The target is the endoribonuclease YbeY from Candidatus Uhrbacteria bacterium, and the binder is an 89-residue minibinder.

Target sequence: MIRPQINQALVPAPSRIALPWLKRLLRAIEKRLRLRGIWTLSIAFVDHRTMRRLNLTYRDRGRVTDILSFAGVGDGQSLGELVLAWPYVRDEAKRNKKSLKEELALLLIHGVLHLVGYDHETARDASKMLPLQEKILQDFLKR

Starting binder, our first parent sequence: MEEEEQQQNPFAFAVEAIVLYLLRLREKGGDDPEEVFKEIKEIAGQLLAGNPEQAAKVVAEAKELFDELESDPEKRAEFIEEVKKRLRA

Predicted complex (target, then binder):
């Protein structure tokens, strides 16, 4: 079971994630992954400047910077940390003609899959992660 | 709000990201200590908005780690390699 902590003070109040919605999304991820144990997950929203600073630390270029995942060390309690750029999430939802919640769901699924060890840097890794990401999203959207 | 929060530093790996950013600024000749602290405070302030005690702790931990790594090139190289393994986008 993933126990989330979320810092969304930067997000306008009408756009903030409701905790029940977030928990339902995490349950869908846990079910598909058959994730066992109790894990903590930290989520924070930041502005473009902060995201750029964090991203410059680890990226050469050409990376989308709407979310960063910081995997936990194998202590069995922390899944890790997710950092999202709020303005980027908002703008991507508009560009893709998706609701804000739909875009957030996709990004949070993407981030959690990174934290449990999936990747998409190679075509082989992407062939495993991206279909799973889509399956979880469809499970969640179905209800 | 029981145990989920901060028994420790909930953004411990973000501290490492901050330190790696500062090390790269230093390589480029940006070694103004006042600017380094300002950068640390701004990043920690956003990650831990609404939790000023935790933010102050993250700032102190980042400064201490940064100073340690500046004085130990071998540890610095190990640190950079380890942090890069855990970061994904």

Every structure and every effect I report was computed, with the effects read from a structure prediction model's score for the interface; nothing was measured.

## Trial 1: E5N

The first mutation was E5N, near the start of the binder's helix 1, and computed binding held level. E5 had no steady contact with the target, and neither did N5. Swapping a charged side chain for a neutral one probably mattered little because nothing on the target was close enough to feel it. The parent sequence stayed as it was.

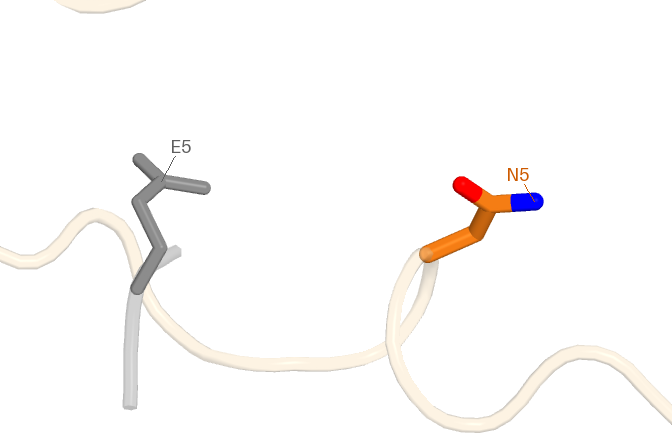
E5N on the binder, old side chain gray and new one orange, with no target residue (blue) close enough to be drawn. Dashes in these pictures mark polar contacts in a single prediction; some don't hold up in repeat predictions, and the text doesn't count them.

## Trial 2: P10Y + Y21M + K84L

Next came three mutations at once, P10Y and Y21M in helix 1 and K84L in helix 4, and the variant was predicted to bind more weakly. P10 had made a backbone H-bond to the target's S42; Y10 packed against S42 and A44 instead. Y21 had lain against R53, while M21 moved to T57, and the binder's I43 also lost its contact with R53. L84 did gain packing on Y58, where K84 had made only slight contact. Weaker cover over R53 may have contributed, but the three changes can't be separated. None was kept.

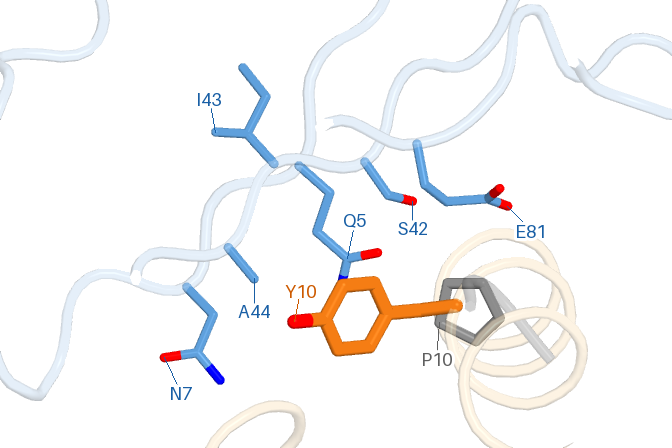
P10Y on the binder, with Q5, N7, S42, I43, A44 and E81 of the target.

## Trial 3: E3Y + I43K + L47N

This trial joined E3Y in helix 1 to I43K and L47N in helix 2, and computed binding went down by a large margin. In the parent sequence, E3 had no steady contact, I43 packed on the target's T50 and R53, and L47 packed on V83 while its backbone H-bonded to N7. The variant could not be placed reliably on the target, so its new contacts can't be read. One plausible problem is that K43 would bring a positive charge towards R53, which is also positive. The parent sequence was unchanged.

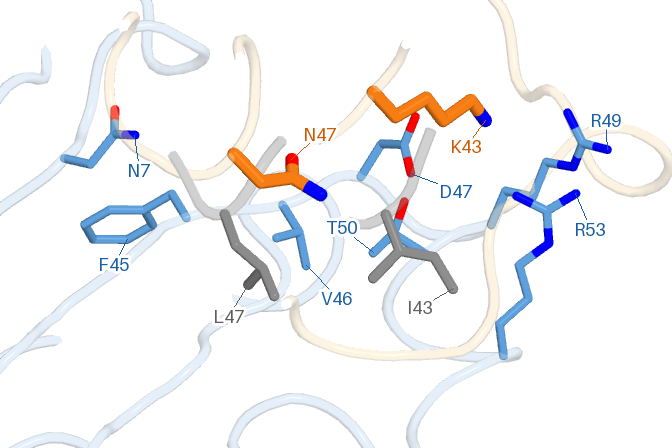
L47N and I43K, with the variant laid onto the earlier design's pose, near N7, F45, V46, D47, R49, T50 and R53 of the target.

## Trial 4: E42D

E42D, a single mutation in helix 2, left predicted binding about where it was. E42 had formed salt bridges with the target's R49 and R53. D42 carries the same charge on a shorter side chain, which probably explains why it only grazed R53. Why losing those salt bridges cost so little is not clear from the contacts. E42 remained in the parent sequence.

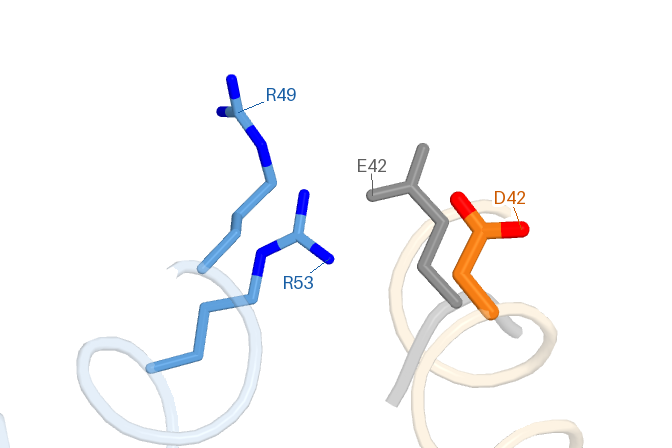
E42D on the binder, with R49 and R53 of the target.

## Trial 5: F13P + Q46Y + R86L

Here F13P in helix 1, Q46Y in helix 2 and R86L in helix 4 arrived together, and the variant was far inferior by the computed score. F13 had packed on the target's F70 and E81. Q46 had packed on V46 and T50 and H-bonded to D47 and T50. R86 had paired backbone to backbone with A71, and lay against A71 and V73. Again the model gave no dependable placement. Proline tends to disrupt helices, so F13P is a reasonable suspect, though the trial doesn't isolate it. All three mutations were dropped.

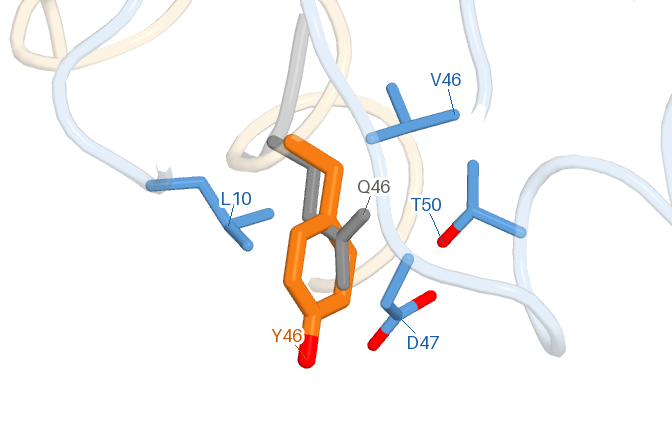
Q46Y, with the variant laid onto the earlier design's pose, near L10, V46, D47 and T50 of the target.

## Trial 6: R86K + L87M + R88K

Three mutations at the binder's C-terminal end, R86K, L87M and R88K, produced no real change in computed binding. K86 kept its backbone pairing with the target's A71, though it packed on V73 alone. M87 still covered Y58, L68 and F70, and added a backbone H-bond to Y58. K88 kept its backbone pairing with S69, its packing on H114 and its salt bridge with D119. Each swap preserved the general character of the side chain, positive or hydrophobic, which likely explains the level result. The parent sequence carried on without them.

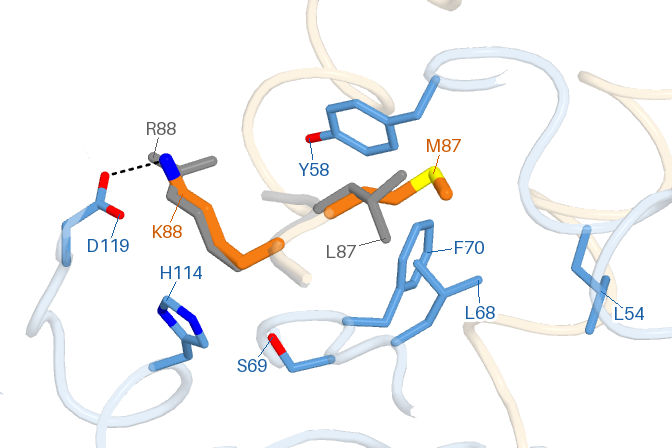
R88K and L87M on the binder, with L54, Y58, L68, S69, F70, H114 and D119 of the target.

## Trial 7: R88Y

R88Y, alone in the C-terminal loop, was neither superior nor inferior by the computed score. The salt bridge from R88 to the target's D119 disappeared, since tyrosine has no positive charge to offer. Y88 still packed on H114, and the backbone pairing with S69 survived. Elsewhere, Y21 gained contact with T57 while F13 lost F70. The retained backbone pairing may be what mattered most here. R88 stayed in the parent sequence.

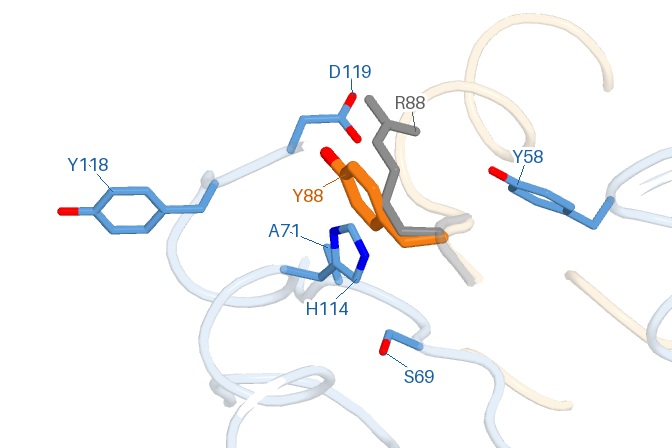
R88Y on the binder, with Y58, S69, A71, H114, Y118 and D119 of the target.

## Trial 8: E5R

Position 5 came up again, this time as E5R, and predicted binding once more stayed put. Even a full reversal of charge brought no steady target contact. As with N5, the side chain was probably too far from the target to matter. The parent sequence kept E5.

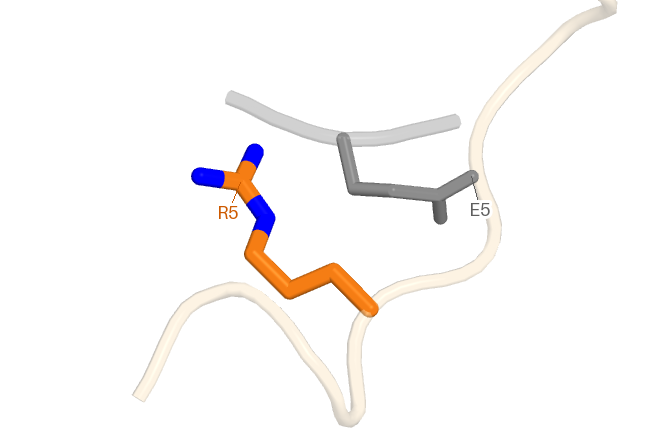
E5R on the binder, with no target residue close enough to be drawn.

## Trial 9: L20M

With L20M, in the middle of helix 1, the variant was predicted to bind more tightly. M20 packed on the target's T57 and Y58, exactly as L20 had, so its own contacts don't explain the gain. What did change was the pose. After the shift, R24 formed a salt bridge with D60, R86 formed one with E81, and L87 reached R59; in exchange, I43 lost T50 and R86 lost A71. The new charge pairs may account for the improvement. L20M was carried forward, giving a new parent sequence.

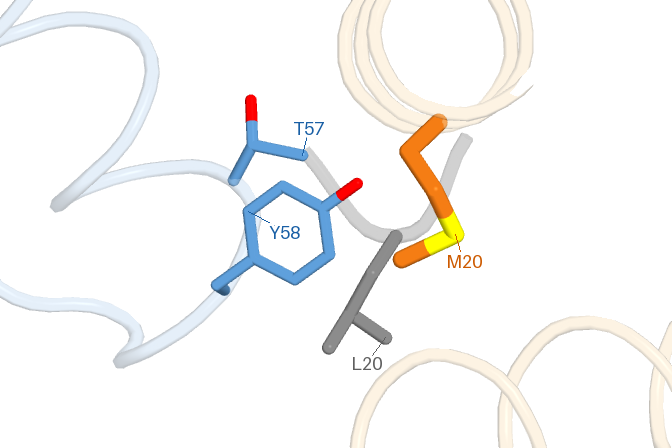
L20M on the binder, with T57 and Y58 of the target.

## Trial 10: E42W

E42W returned to helix 2, and computed binding went down. In this parent sequence E42 made a salt bridge with the target's R49, despite sitting near the like-charged D47. W42 packed on R49 and H-bonded to T50, but it brought no negative charge. That may be the key difference from D42, which kept the charge and held level. The R86 salt bridge with E81 was lost too, along with L87's packing on R59. E42 stayed.

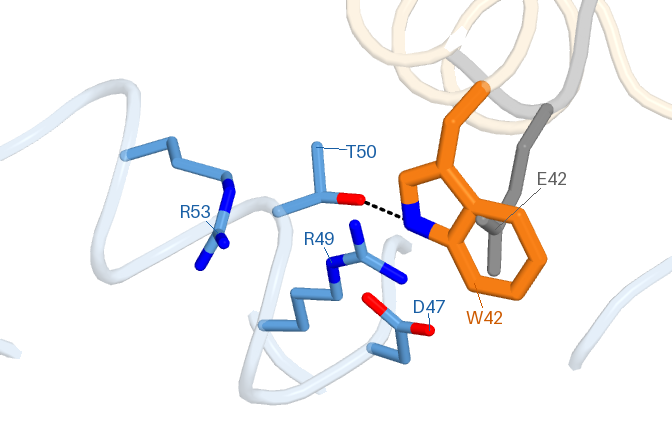
E42W on the binder, with D47, R49, T50 and R53 of the target.

## Trial 11: P10A + E39Q + R86K

This trial combined P10A in helix 1, E39Q in helix 2 and R86K in helix 4, and the variant was superior by the computed score. Locally, contacts shrank: A10 touched the target only lightly, Q39 still packed on R53 but lost the salt bridge, and K86 kept its backbone pairing with A71 but gave up V73 and E81. The gains lay at the start of helix 1, where E2 formed a salt bridge with R3 and Q6 H-bonded to R3's backbone. Those new polar contacts may have outweighed the losses, but no single mutation can take the credit. All three joined L20M in the parent sequence.

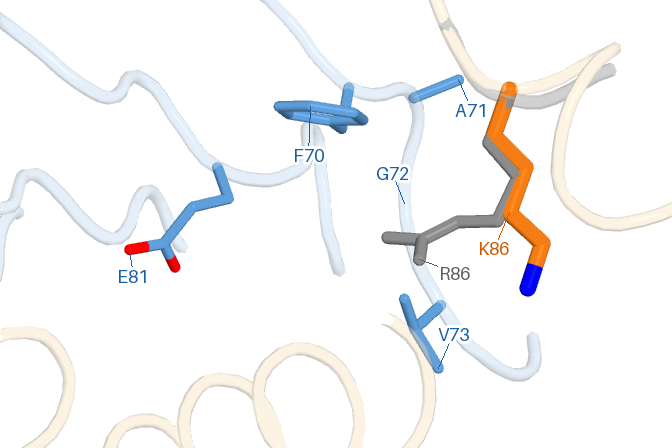
R86K on the binder, with F70, A71, G72, V73 and E81 of the target.

## Trial 12: Q6R + V58A + L87M

Q6R in helix 1, V58A in helix 3 and L87M in the C-terminal loop were tested together, and the variant was predicted to bind more weakly. Q6 had H-bonded through its side chain to the backbones of the target's R3 and P4. R6 kept packing on P4, Q5 and T40 but lost those H-bonds and its contact with R3. Two positive charges, R6 and R3, probably sit poorly together. Position 58 had no steady contact before or after, and M87 packed much as L87 had, picking up Y58. The parent sequence did not change.

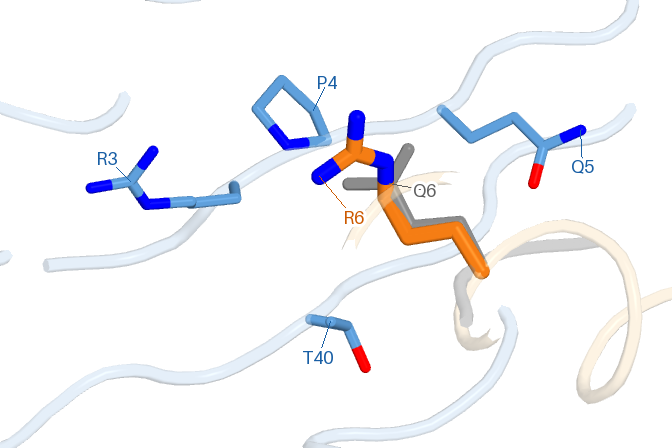
Q6R on the binder, with R3, P4, Q5 and T40 of the target.

## Trial 13: V83Y

V83Y, a single mutation in helix 4, sent computed binding up. V83 had packed only on the target's Y58. Y83 instead packed on T57 and F70 and H-bonded to T57. A larger, aromatic side chain with a polar hydroxyl plausibly suits this mixed surface better than a small valine. N9 also gained contacts with T40, S78 and G80, while Y21 lost an H-bond to R53. V83Y was carried forward.

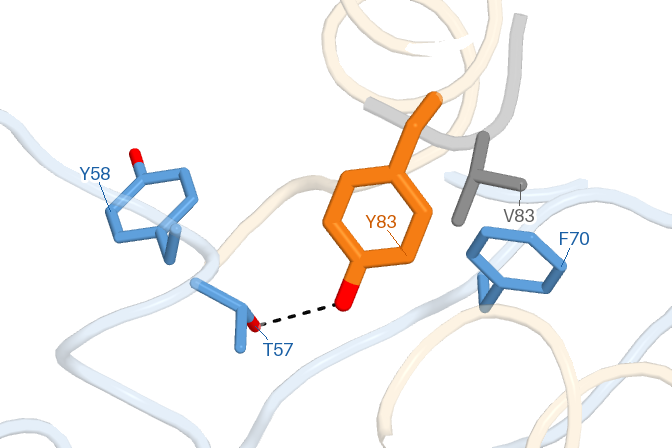
V83Y on the binder, with T57, Y58 and F70 of the target.

## Trial 14: Q7K

Q7K, near the start of helix 1, made no appreciable difference to predicted binding. Q7 had packed on the target's Q5 and made a backbone H-bond to it. K7 lost the packing and kept the H-bond, which doesn't depend on the side chain; that may be why the swap was tolerated. Q7 stayed in the parent sequence.

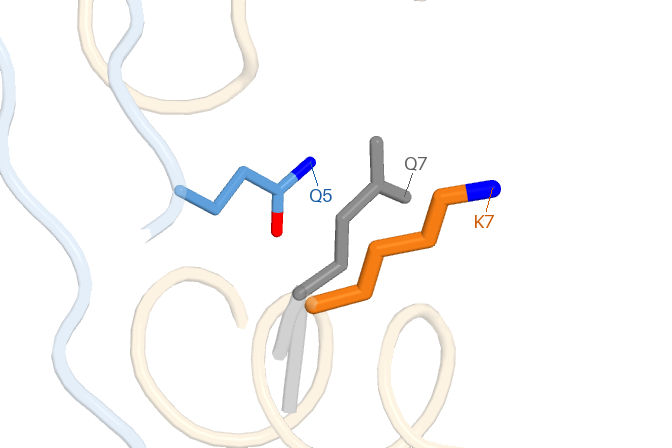
Q7K on the binder, with Q5 of the target.

## Trial 15: E16M + L47E + A89K

E16M in helix 1, L47E in helix 2 and A89K at the last residue went in together, and computed binding went down sharply. E16 had packed on the target's F70, L47 on V83, and A89 on Y58 and T65, with backbone H-bonds from A89 to H114 and H120. No trustworthy placement emerged for the variant. A charged E47 facing the hydrophobic V83 is one likely difficulty, but the three mutations remain tangled. The parent sequence stood.

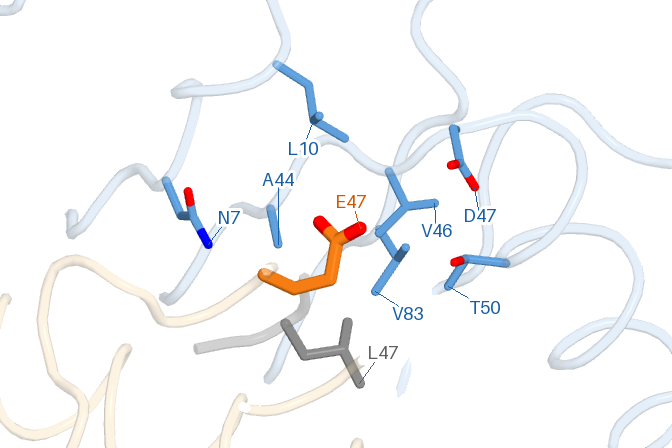
L47E, with the variant laid onto the earlier design's pose, near N7, L10, A44, V46, D47, T50 and V83 of the target.

## Trial 16: F13W

F13W, alone in helix 1, was far inferior by the computed score. Yet W13 packed on the same target residues as F13: L54, F70, E81 and V83. The losses were elsewhere, in N9's contacts with T40 and G80 and one backbone H-bond from R88 to S69. Tryptophan's extra bulk may have disturbed the fit, though the contacts don't account for so large a drop. F13 was kept.

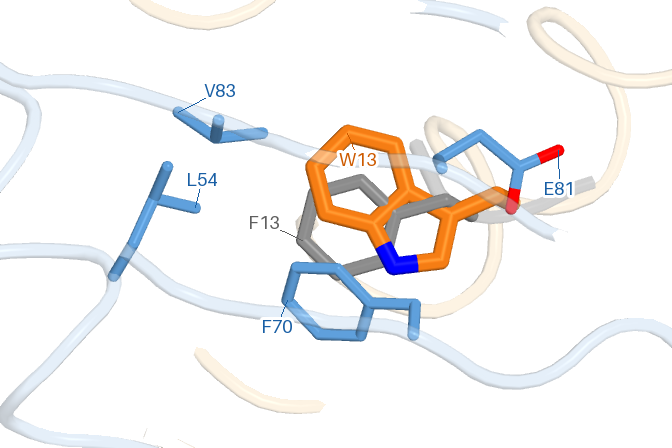
F13W on the binder, with L54, F70, E81 and V83 of the target.

## The final sequence

The best design was therefore the parent sequence from trial 13, carrying P10A + L20M + E39Q + V83Y + R86K. It was predicted to bind far more tightly than the starting binder.

Final binder sequence: MEEEEQQQNAFAFAVEAIVMYLLRLREKGGDDPEEVFKQIKEIAGQLLAGNPEQAAKVVAEAKELFDELESDPEKRAEFIEEYKKKLRA

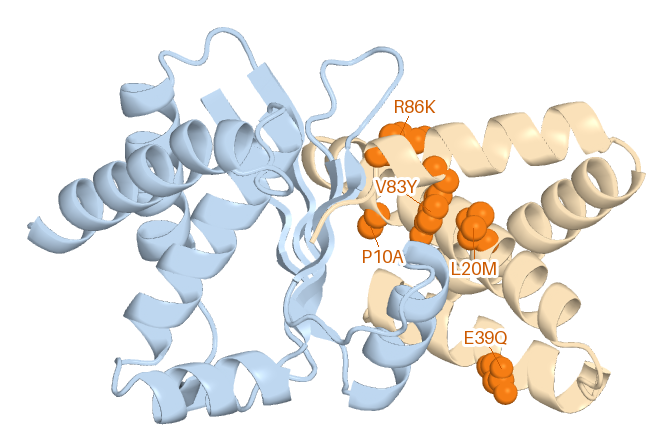
The whole final complex, target pale blue and binder pale orange, with the side chains that differ from the start shown as orange spheres.

## What this target wants from a binder

The predictions favor a hydrophobic and aromatic centre. F13 covers the target's L54, F70, E81 and V83, and the phenylalanine is worth keeping: tryptophan alone scored far worse, and proline appeared in a trio that failed badly. Methionine at 20 and tyrosine at 83 each helped as single mutations, against the surface around T57 and F70.

Around that centre, charge should match the target. R49 and R53 favor an acid at 42, where aspartate held level and tryptophan lost ground. At 6, near R3, an uncharged glutamine looks safer than arginine, although arginine was tested only in company. Hydrophobic residues at 43 and 47 and glutamine at 46 also look worth preserving, with the same doubt, since their replacements came only in groups.

The C-terminal end relies heavily on its backbone, which pairs with A71 and S69. Lysine or arginine serves at 86, and position 88 tolerated lysine and tyrosine. A89 is best left alone, though lysine there was never tested by itself. Alanine at 10 and glutamine at 39 came with an improvement they can't individually claim. Position 5 touches nothing, so changes there are expected to do little for binding.